# Antibody mutations against a bacterial arsenate reductase

The target, arsenate reductase: MTLYGLPTCSLCAAALKAFAAADIAVTFRDIRADPLTAEEWAPLIHEFGSTLIDRKSPAYRSLSAFLRESDTDAQLLANPVLMARPVITDGTRFTLGWDAPQQAAWGL

The starting antibody Fv: VH: EVQLAESGGGLVQPGGSLRLSCAASGFKFSRFPMHWVRQVTGNGLEWVSTISVEGGTQYSDSVKGRFTVSRENAKNALFLQINGLRAGDTAVYYCARDDGEDGHILDLWGRGTLVTVSS VL: DIQMTQSPSSLSASLGDRVTITCRASQTISDDLNWYQQKPGKAPKLLIYGASHLFIGVPSRFSGSGSGTDFTLTISSLQPEDFATYYCQQNGRGYPLTFGQGTRLEIK

Here is the predicted structure of the unmutated complex.
Amino acid sequence: MTLYGLPTCSLCAAALKAFAAADIAVTFRDIRADPLTAEEWAPLIHEFGSTLIDRKSPAYRSLSAFLRESDTDAQLLANPVLMARPVITDGTRFTLGWDAPQQAAWGL
Amino acid sequence: EVQLAESGGGLVQPGGSLRLSCAASGFKFSRFPMHWVRQVTGNGLEWVSTISVEGGTQYSDSVKGRFTVSRENAKNALFLQINGLRAGDTAVYYCARDDGEDGHILDLWGRGTLVTVSS
Amino acid sequence: DIQMTQSPSSLSASLGDRVTITCRASQTISDDLNWYQQKPGKAPKLLIYGASHLFIGVPSRFSGSGSGTDFTLTISSLQPEDFATYYCQQNGRGYPLTFGQGTRLEIK
Repeated sequence: MTLYGLPTCSLCAAALKAFAAADIAVTFRDIRADPLTAEEWAPLIHEFGSTLIDRKSPAYRSLSAFLRESDTDAQLLANPVLMARPVITDGTRFTLGWDAPQQAAWGL
Repeated sequence: EVQLAESGGGLVQPGGSLRLSCAASGFKFSRFPMHWVRQVTGNGLEWVSTISVEGGTQYSDSVKGRFTVSRENAKNALFLQINGLRAGDTAVYYCARDDGEDGHILDLWGRGTLVTVSS
Repeated sequence: DIQMTQSPSSLSASLGDRVTITCRASQTISDDLNWYQQKPGKAPKLLIYGASHLFIGVPSRFSGSGSGTDFTLTISSLQPEDFATYYCQQNGRGYPLTFGQGTRLEIK
């Protein structure tokens, strides 16, 4: 099970703390320090489409006009911090965010 | 394995120069703004310089005109050229990674390199 | 420039004690405040960002609170490895970045 996010993301930290308290093993993937390849982005983009982009983020407001009009894969390859966080998957199940439904999906 | 390692410190006479280096490993260095922060023995931390991901630079007033920060992303390396050294520049110099989105959060620091300016 | 003032400059405490350290900004910084721990001969380590968010891997006995100009770092039950100097830093939307002068925590 992998959590994609940033170490300075409060929802990512909350999710990791919750999994640790429940003794659920999770691998943290820092998407800025250890960027995803196009092949790694593909299943996440397939699952979430354009909702994978956090359009309210400072990173999104800073995008050039060219990148803002680009497809989701081009945007994320250019700047992975655009990804809405956290994204959690065991390879079959995928969740985005850390509200009650996402917590319940992982038995929390 | 994710780490920063400073080098290039040493003993130097007033008015002298040194080139400090910071080697980054285990992360995508080019994605991060980087800082130099110094600490006089027994005293607090003082910000020295910043270099953005695009190469824009900022300096504290105490070093402006004497210090030059640079980066070589292909080599995962940060540099600080320190010229016109004074007694007040004697400190441990740290490099730090900035993981902030719209502010500055220094989430990874090296062990530091000592610069001593002789009297 | 935004000056950061810590209090006390040093304190002694016993293992298991609840410890509080304060930081005051010379002007409002909202919740843009980070806390660092530094052990003798070592580099600083990030503990808390955004006034109250625990950095990944930091023990839950550490907590932060406050906004505006007044901030607090709390250790709920002091452990031997918590002997260190603690620094606040305003999260600096501009320059210079500024740190508090430090609080040295010693074991009584």

HC and LC denote the antibody's heavy and light chains, each numbered sequentially rather than by an antibody scheme. Residues without either label belong to the target. All structures and binding effects here are computed, not measured.

The site centres on two target loops. The one carrying Pro7, Thr8 and Cys9 leads into a helix at Ser10 and is met mainly by LC CDR-L2, framework residue LC Tyr49 and HC CDR-H3. The other, carrying Arg32, Ala33 and Pro35, is met by CDR-H1 and CDR-H3. Each step mutates the current lead, the best design so far, and is compared with it.

## Step 1

Q: What do HC R31D and HC F32Q do to the starting design?

A: The predicted effect is strongly negative. In CDR-H1, HC Arg31 hydrogen-bonds to the backbone of Leu77 and Ala78, while HC Phe32 rests against Arg32 and Ala33. Aspartate is much shorter than arginine and oppositely charged, and glutamine has no flat aromatic face. The variant cannot be placed reliably on the target, and either mutation could be responsible.

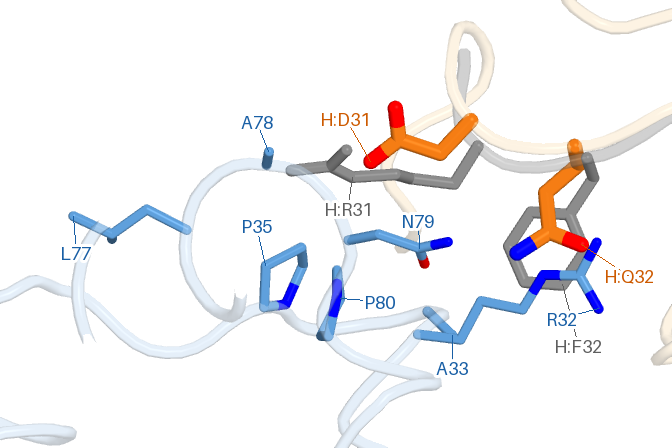
HC R31D and F32Q are laid onto the earlier pose near Arg32, Ala33, Leu77 and Ala78, with old side chains gray, new ones orange and target residues blue. In every panel, a dashed line is a polar contact in that particular model; the text follows the consensus of the predictions, so the two can differ.

## Step 2

Q: How does CDR-H3 respond to HC R97P and HC D99S?

A: The variant is a far poorer predicted binder. HC Arg97 only grazes Ala33, but HC Asp99 contacts Thr8 and forms a salt bridge with Arg32. Serine gives up that charge, and proline may distort the base of the loop. With no trustworthy pose, both explanations remain tentative.

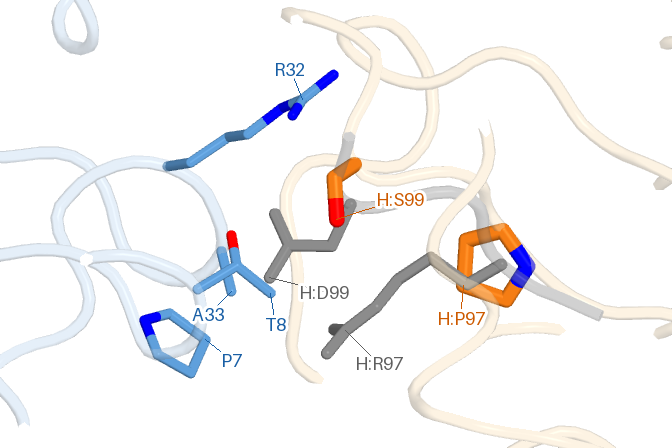
HC D99S and R97P are overlaid on the earlier pose beside Pro7, Thr8, Arg32 and Ala33.

## Step 3

Q: What follows from HC K28R with HC R31I?

A: Predicted affinity falls sharply. HC Lys28 lies against Pro35 and makes a backbone-to-backbone hydrogen bond with Ala33, which arginine could in principle keep. Isoleucine at HC 31, however, has no side-chain donors for Leu77 and Ala78. That makes it the likelier cause, although the binding mode is too uncertain to tell.

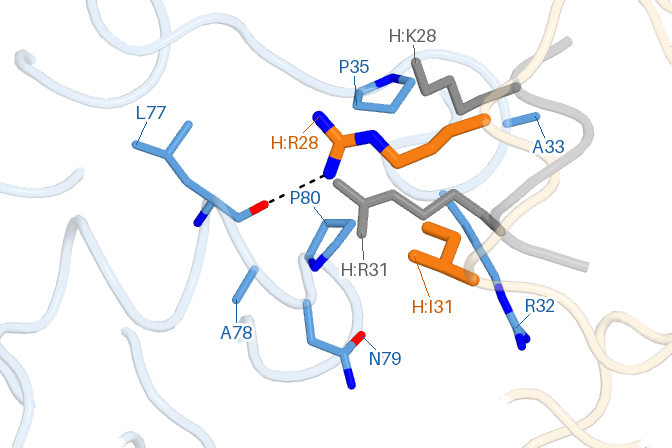
HC R31I and K28R are shown with Arg32, Ala33, Pro35, Leu77 and Ala78.

## Step 4

Q: What is the effect of HC E101V and LC Y49H?

A: The pair is predicted to be roughly neutral, so the current lead stays. HC Glu101 in CDR-H3 forms a salt bridge with Arg85, whereas valine only brushes Leu6 and Arg85. Histidine at LC 49 keeps tyrosine's packing on Thr8 but loses its hydrogen bonds to the Cys9 and Ser10 backbone. These polar contacts appear dispensable here, perhaps because water can replace them.

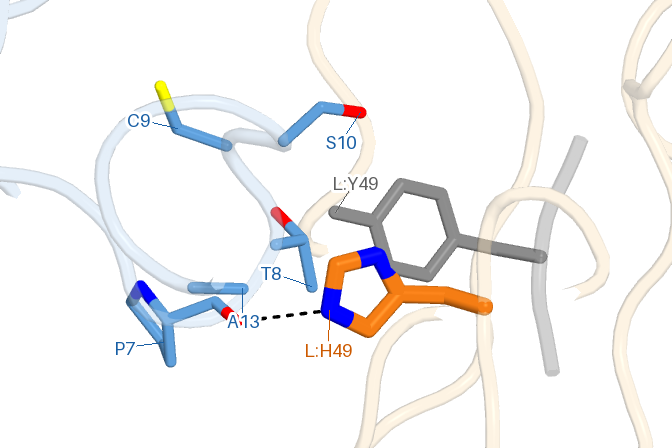
LC Y49H is shown beside Thr8, Cys9 and Ser10.

## Step 5

Q: How does the design fare with HC R31G and LC Y49R?

A: The combination is predicted to be highly deleterious. Glycine removes the HC side chain that reaches Leu77 and Ala78. At LC 49, a flexible cation replaces the ring lying on Thr8. No dependable complex emerges, so the two losses cannot be weighed separately.

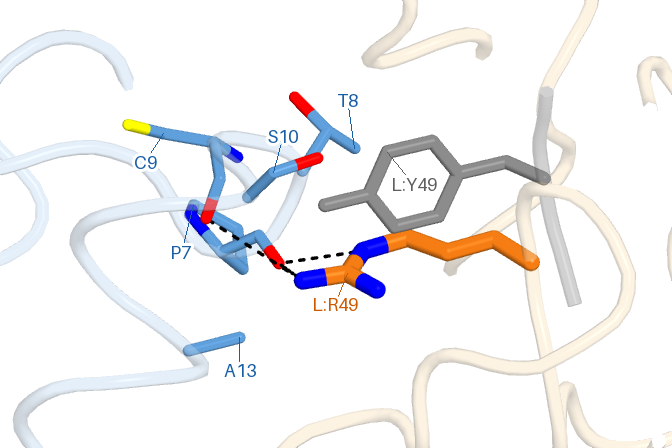
LC Y49R is shown near the target stretch from Pro7 to Ser10.

## Step 6

Q: What happens with LC S30G and LC L54E?

A: Predicted affinity rises, and this variant becomes the current lead. LC 30 in CDR-L1 makes no lasting target contact as serine or glycine. In CDR-L2, LC Leu54 scarcely reaches Ala13, but glutamate forms a salt bridge with Lys17 on the same helix. Trading a little-used hydrophobic group for a complementary charge plausibly explains the gain, though it is not tested alone. Both mutations carry forward.

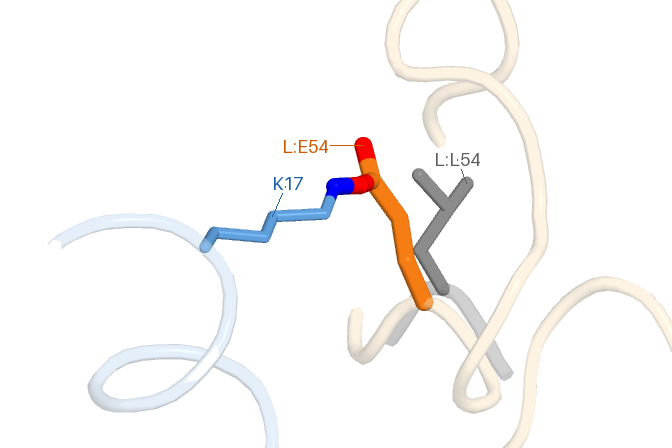
LC L54E is shown with Lys17.

## Step 7

Q: What comes of HC Q58E and LC Y95T?

A: Predicted binding is essentially unchanged, and neither mutation is kept. HC 58 in CDR-H2 and LC 95 in CDR-L3 have no persistent contact with the target before or after. The added charge and the lost ring presumably lie too far from the site to matter.

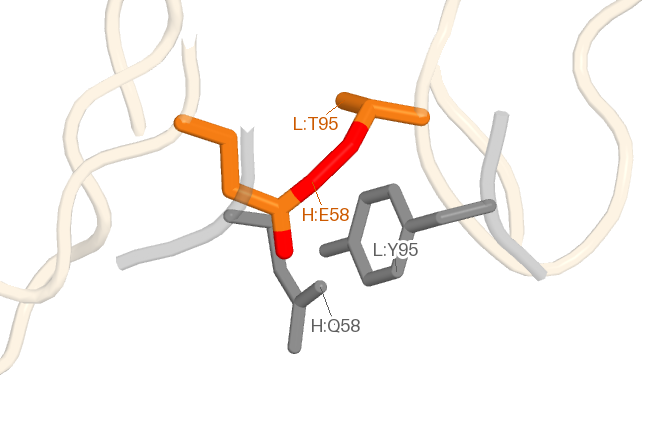
HC Q58E and LC Y95T are shown with no target residue close enough to draw.

## Step 8

Q: How do HC R31I and HC G100L affect the current lead?

A: They give a much poorer predicted binder. Isoleucine again removes the arginine that bonds to Leu77 and Ala78. HC Gly100 hydrogen-bonds to Arg32 through its backbone, and leucine may crowd that approach or restrict the bend of CDR-H3. The pose is unresolved, so this is inference.

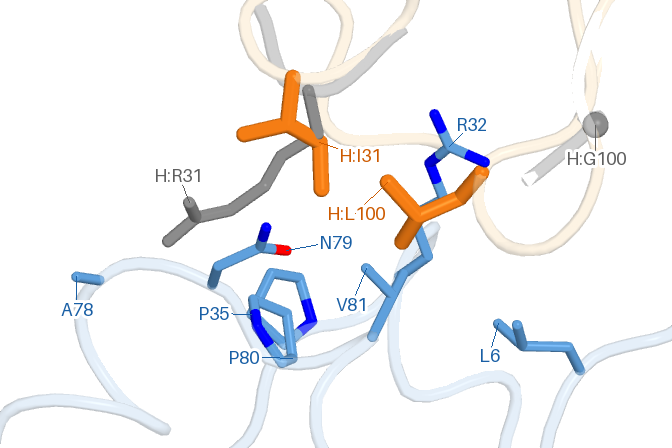
HC R31I and G100L are superimposed on the earlier pose near Leu6, Arg32, Ala78 and Pro80.

## Step 9

Q: What results from HC I105S and LC E54Q?

A: The predicted effect is large and negative. HC Ile105 in CDR-H3 packs against Thr8, and serine offers far less nonpolar surface. Glutamine at LC 54 keeps glutamate's size but lacks the charge that pairs with Lys17. No convincing pose remains. Since the starting design docks without that salt bridge, the lost packing may well contribute.

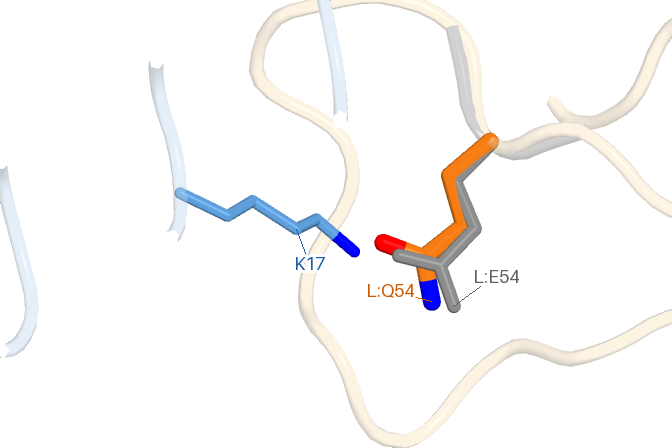
LC E54Q is placed on the earlier pose beside Lys17.

## Step 10

Q: What do HC R97Y and LC Y49F change?

A: Predicted affinity drops steeply. HC 97 loses its faint contact with Ala33. Phenylalanine at LC 49 packs along Pro7 to Ser10 and against Ala13, but lacks the hydroxyl that bonds to the target backbone. HC Asp107 gains contact with Thr8, while HC Phe27, Lys28 and Arg31 lose contacts with Ala33 and Arg32.

Histidine at LC 49 also gives up those hydrogen bonds in the neutral step 4, so the hydroxyl alone is an unlikely explanation. The loosening of CDR-H1, possibly caused by tyrosine at HC 97, may matter more.

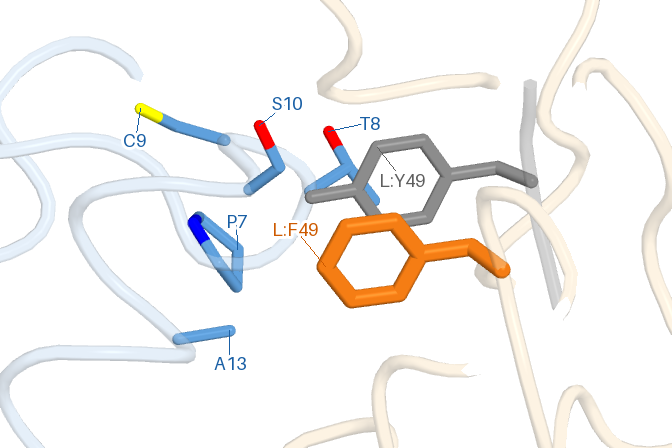
LC Y49F is shown with Pro7, Thr8, Cys9, Ser10 and Ala13.

## Step 11

Q: What is the outcome of HC F27L with LC F55Q?

A: Together they are predicted to be severely deleterious. HC Phe27 packs against Ala33, and LC Phe55 covers Pro7 and Thr8. The variant thus loses an aromatic ring at each main target loop, and its position on the target becomes uncertain. Small side chains such as these target ones probably pack best against a broad, rigid face.

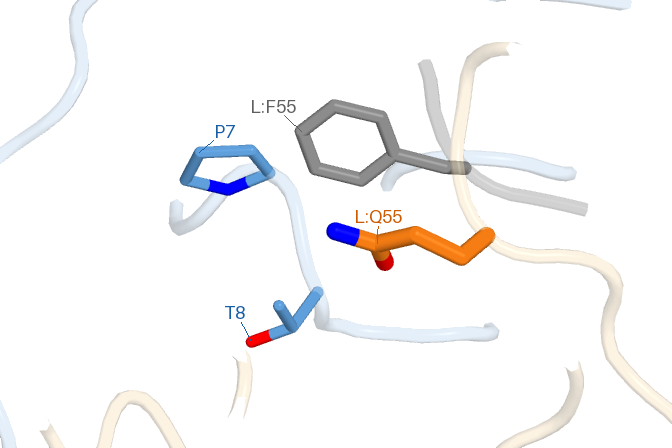
LC F55Q is shown next to Pro7 and Thr8.

## Step 12

Q: How does CDR-L2 respond to LC E54D and LC F55L?

A: Predicted binding is far weaker. Aspartate retains the salt bridge with Lys17, while leucine keeps contact with Thr8 but loses Pro7. Aromatic rings pack well against proline, which points to LC 55 as the cause. The shorter acid could also contribute by pulling the loop out of position.

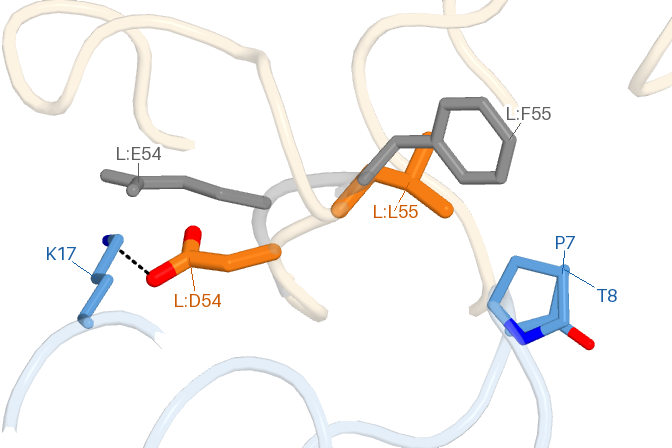
LC F55L and E54D are shown with Pro7, Thr8 and Lys17.

## Step 13

Q: What happens with HC F27Y and HC G100E?

A: The result is a poorer predicted binder. Tyrosine preserves the packing on Ala33. Glutamate at HC 100 loses glycine's backbone hydrogen bond to Arg32 and hardly meets that residue, despite their opposite charges. HC Asp102 also leaves Pro58, and HC Asp99 changes how it bonds to Thr8. This suggests that a side chain at HC 100 reshapes CDR-H3, consistent with step 8.

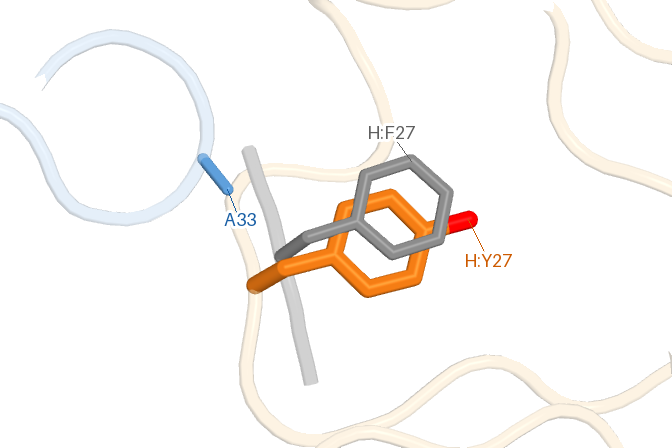
HC F27Y is shown against Ala33.

## Step 14

Q: How do HC F32Y and HC E101T perform?

A: Predicted affinity falls a long way. Tyrosine adds a hydroxyl to the ring lying against Arg32 and Ala33, and threonine removes the charge that pairs with Arg85. That salt bridge is lost at little apparent cost in step 4, so a poor fit for the hydroxyl is plausible. Without a credible pose, the cause stays open.

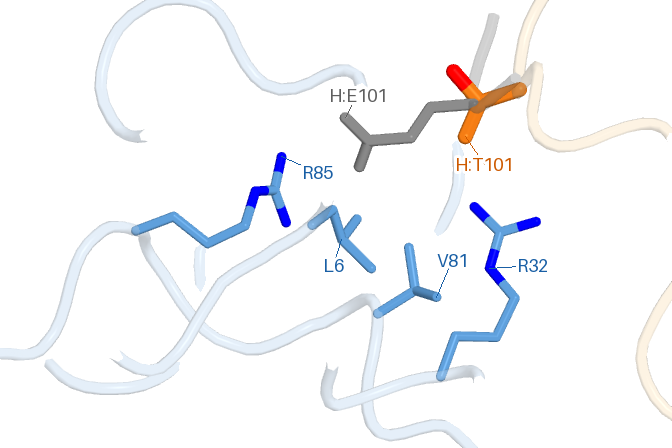
HC E101T is shown near Leu6, Arg32, Val81 and Arg85.

## Step 15

Q: What is the effect of HC D107A and LC H53N?

A: The pair is predicted to be strongly beneficial, and the variant becomes the current lead. HC Asp107 in CDR-H3 only skims Pro7, and alanine makes no steady contact. Asparagine at LC 53 packs on Ser10, as histidine does. Nearby, LC Ile56 gains a backbone-to-backbone hydrogen bond with Pro7, while HC Asp99 loses its Thr8 contacts and its salt bridge with Arg32.

Removing an unpaired acid near Pro7 may let CDR-L2 settle closer. Still, the contacts do not fully explain so large a gain, and neither mutation can be credited alone.

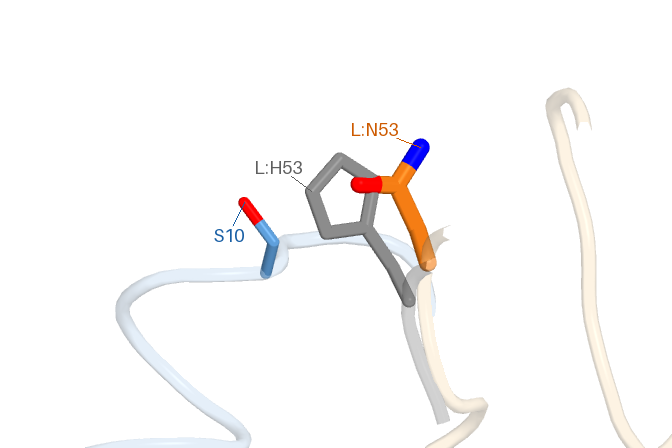
LC H53N is shown beside Ser10.

## The resulting design

The best design comes from step 15 and carries HC D107A with LC S30G, H53N and L54E. It is a far better predicted binder than the start, with a confidently modelled interface.

Its sequence: VH: EVQLAESGGGLVQPGGSLRLSCAASGFKFSRFPMHWVRQVTGNGLEWVSTISVEGGTQYSDSVKGRFTVSRENAKNALFLQINGLRAGDTAVYYCARDDGEDGHILALWGRGTLVTVSS VL: DIQMTQSPSSLSASLGDRVTITCRASQTIGDDLNWYQQKPGKAPKLLIYGASNEFIGVPSRFSGSGSGTDFTLTISSLQPEDFATYYCQQNGRGYPLTFGQGTRLEIK

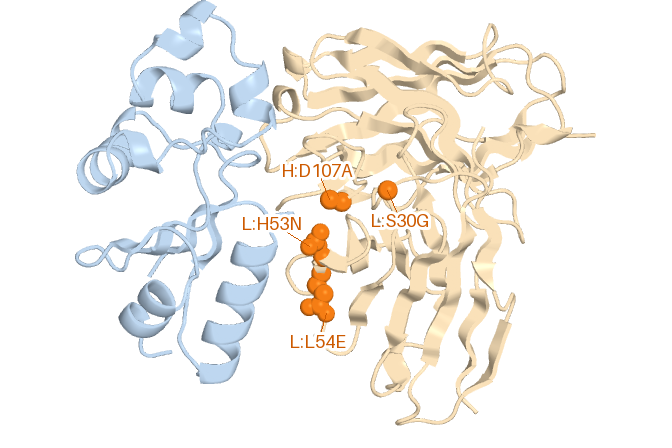
The whole complex is shown with the target pale blue, the antibody pale orange and side chains that differ from the start as orange spheres.

## What this target wants

Because the mutations come in pairs, these preferences are inferences. At Pro7 and Thr8, the predictions favor close packing from phenylalanine at LC 55, isoleucine at HC 105 and LC 56, and a ring at LC 49. Along the adjoining helix, they favor glutamate at LC 54 facing Lys17. Asparagine at LC 53 and alanine at HC 107 are favored together.

Around Arg32 and Ala33, they favor aromatic residues at HC 27 and 32, especially phenylalanine at 32, and glycine at HC 100. Arginine at HC 31 supplies the reach and hydrogen-bond donors for the Leu77 and Ala78 backbone, and every variant replacing it is a far poorer predicted binder.

The predictions argue against shrinking the side chains that cover Pro7 and Thr8, adding bulk at HC 100, or putting proline or tyrosine at HC 97. They appear less dependent on the salt bridges to Arg32 and Arg85, and favor preserving packing and backbone hydrogen bonds on both target loops at once.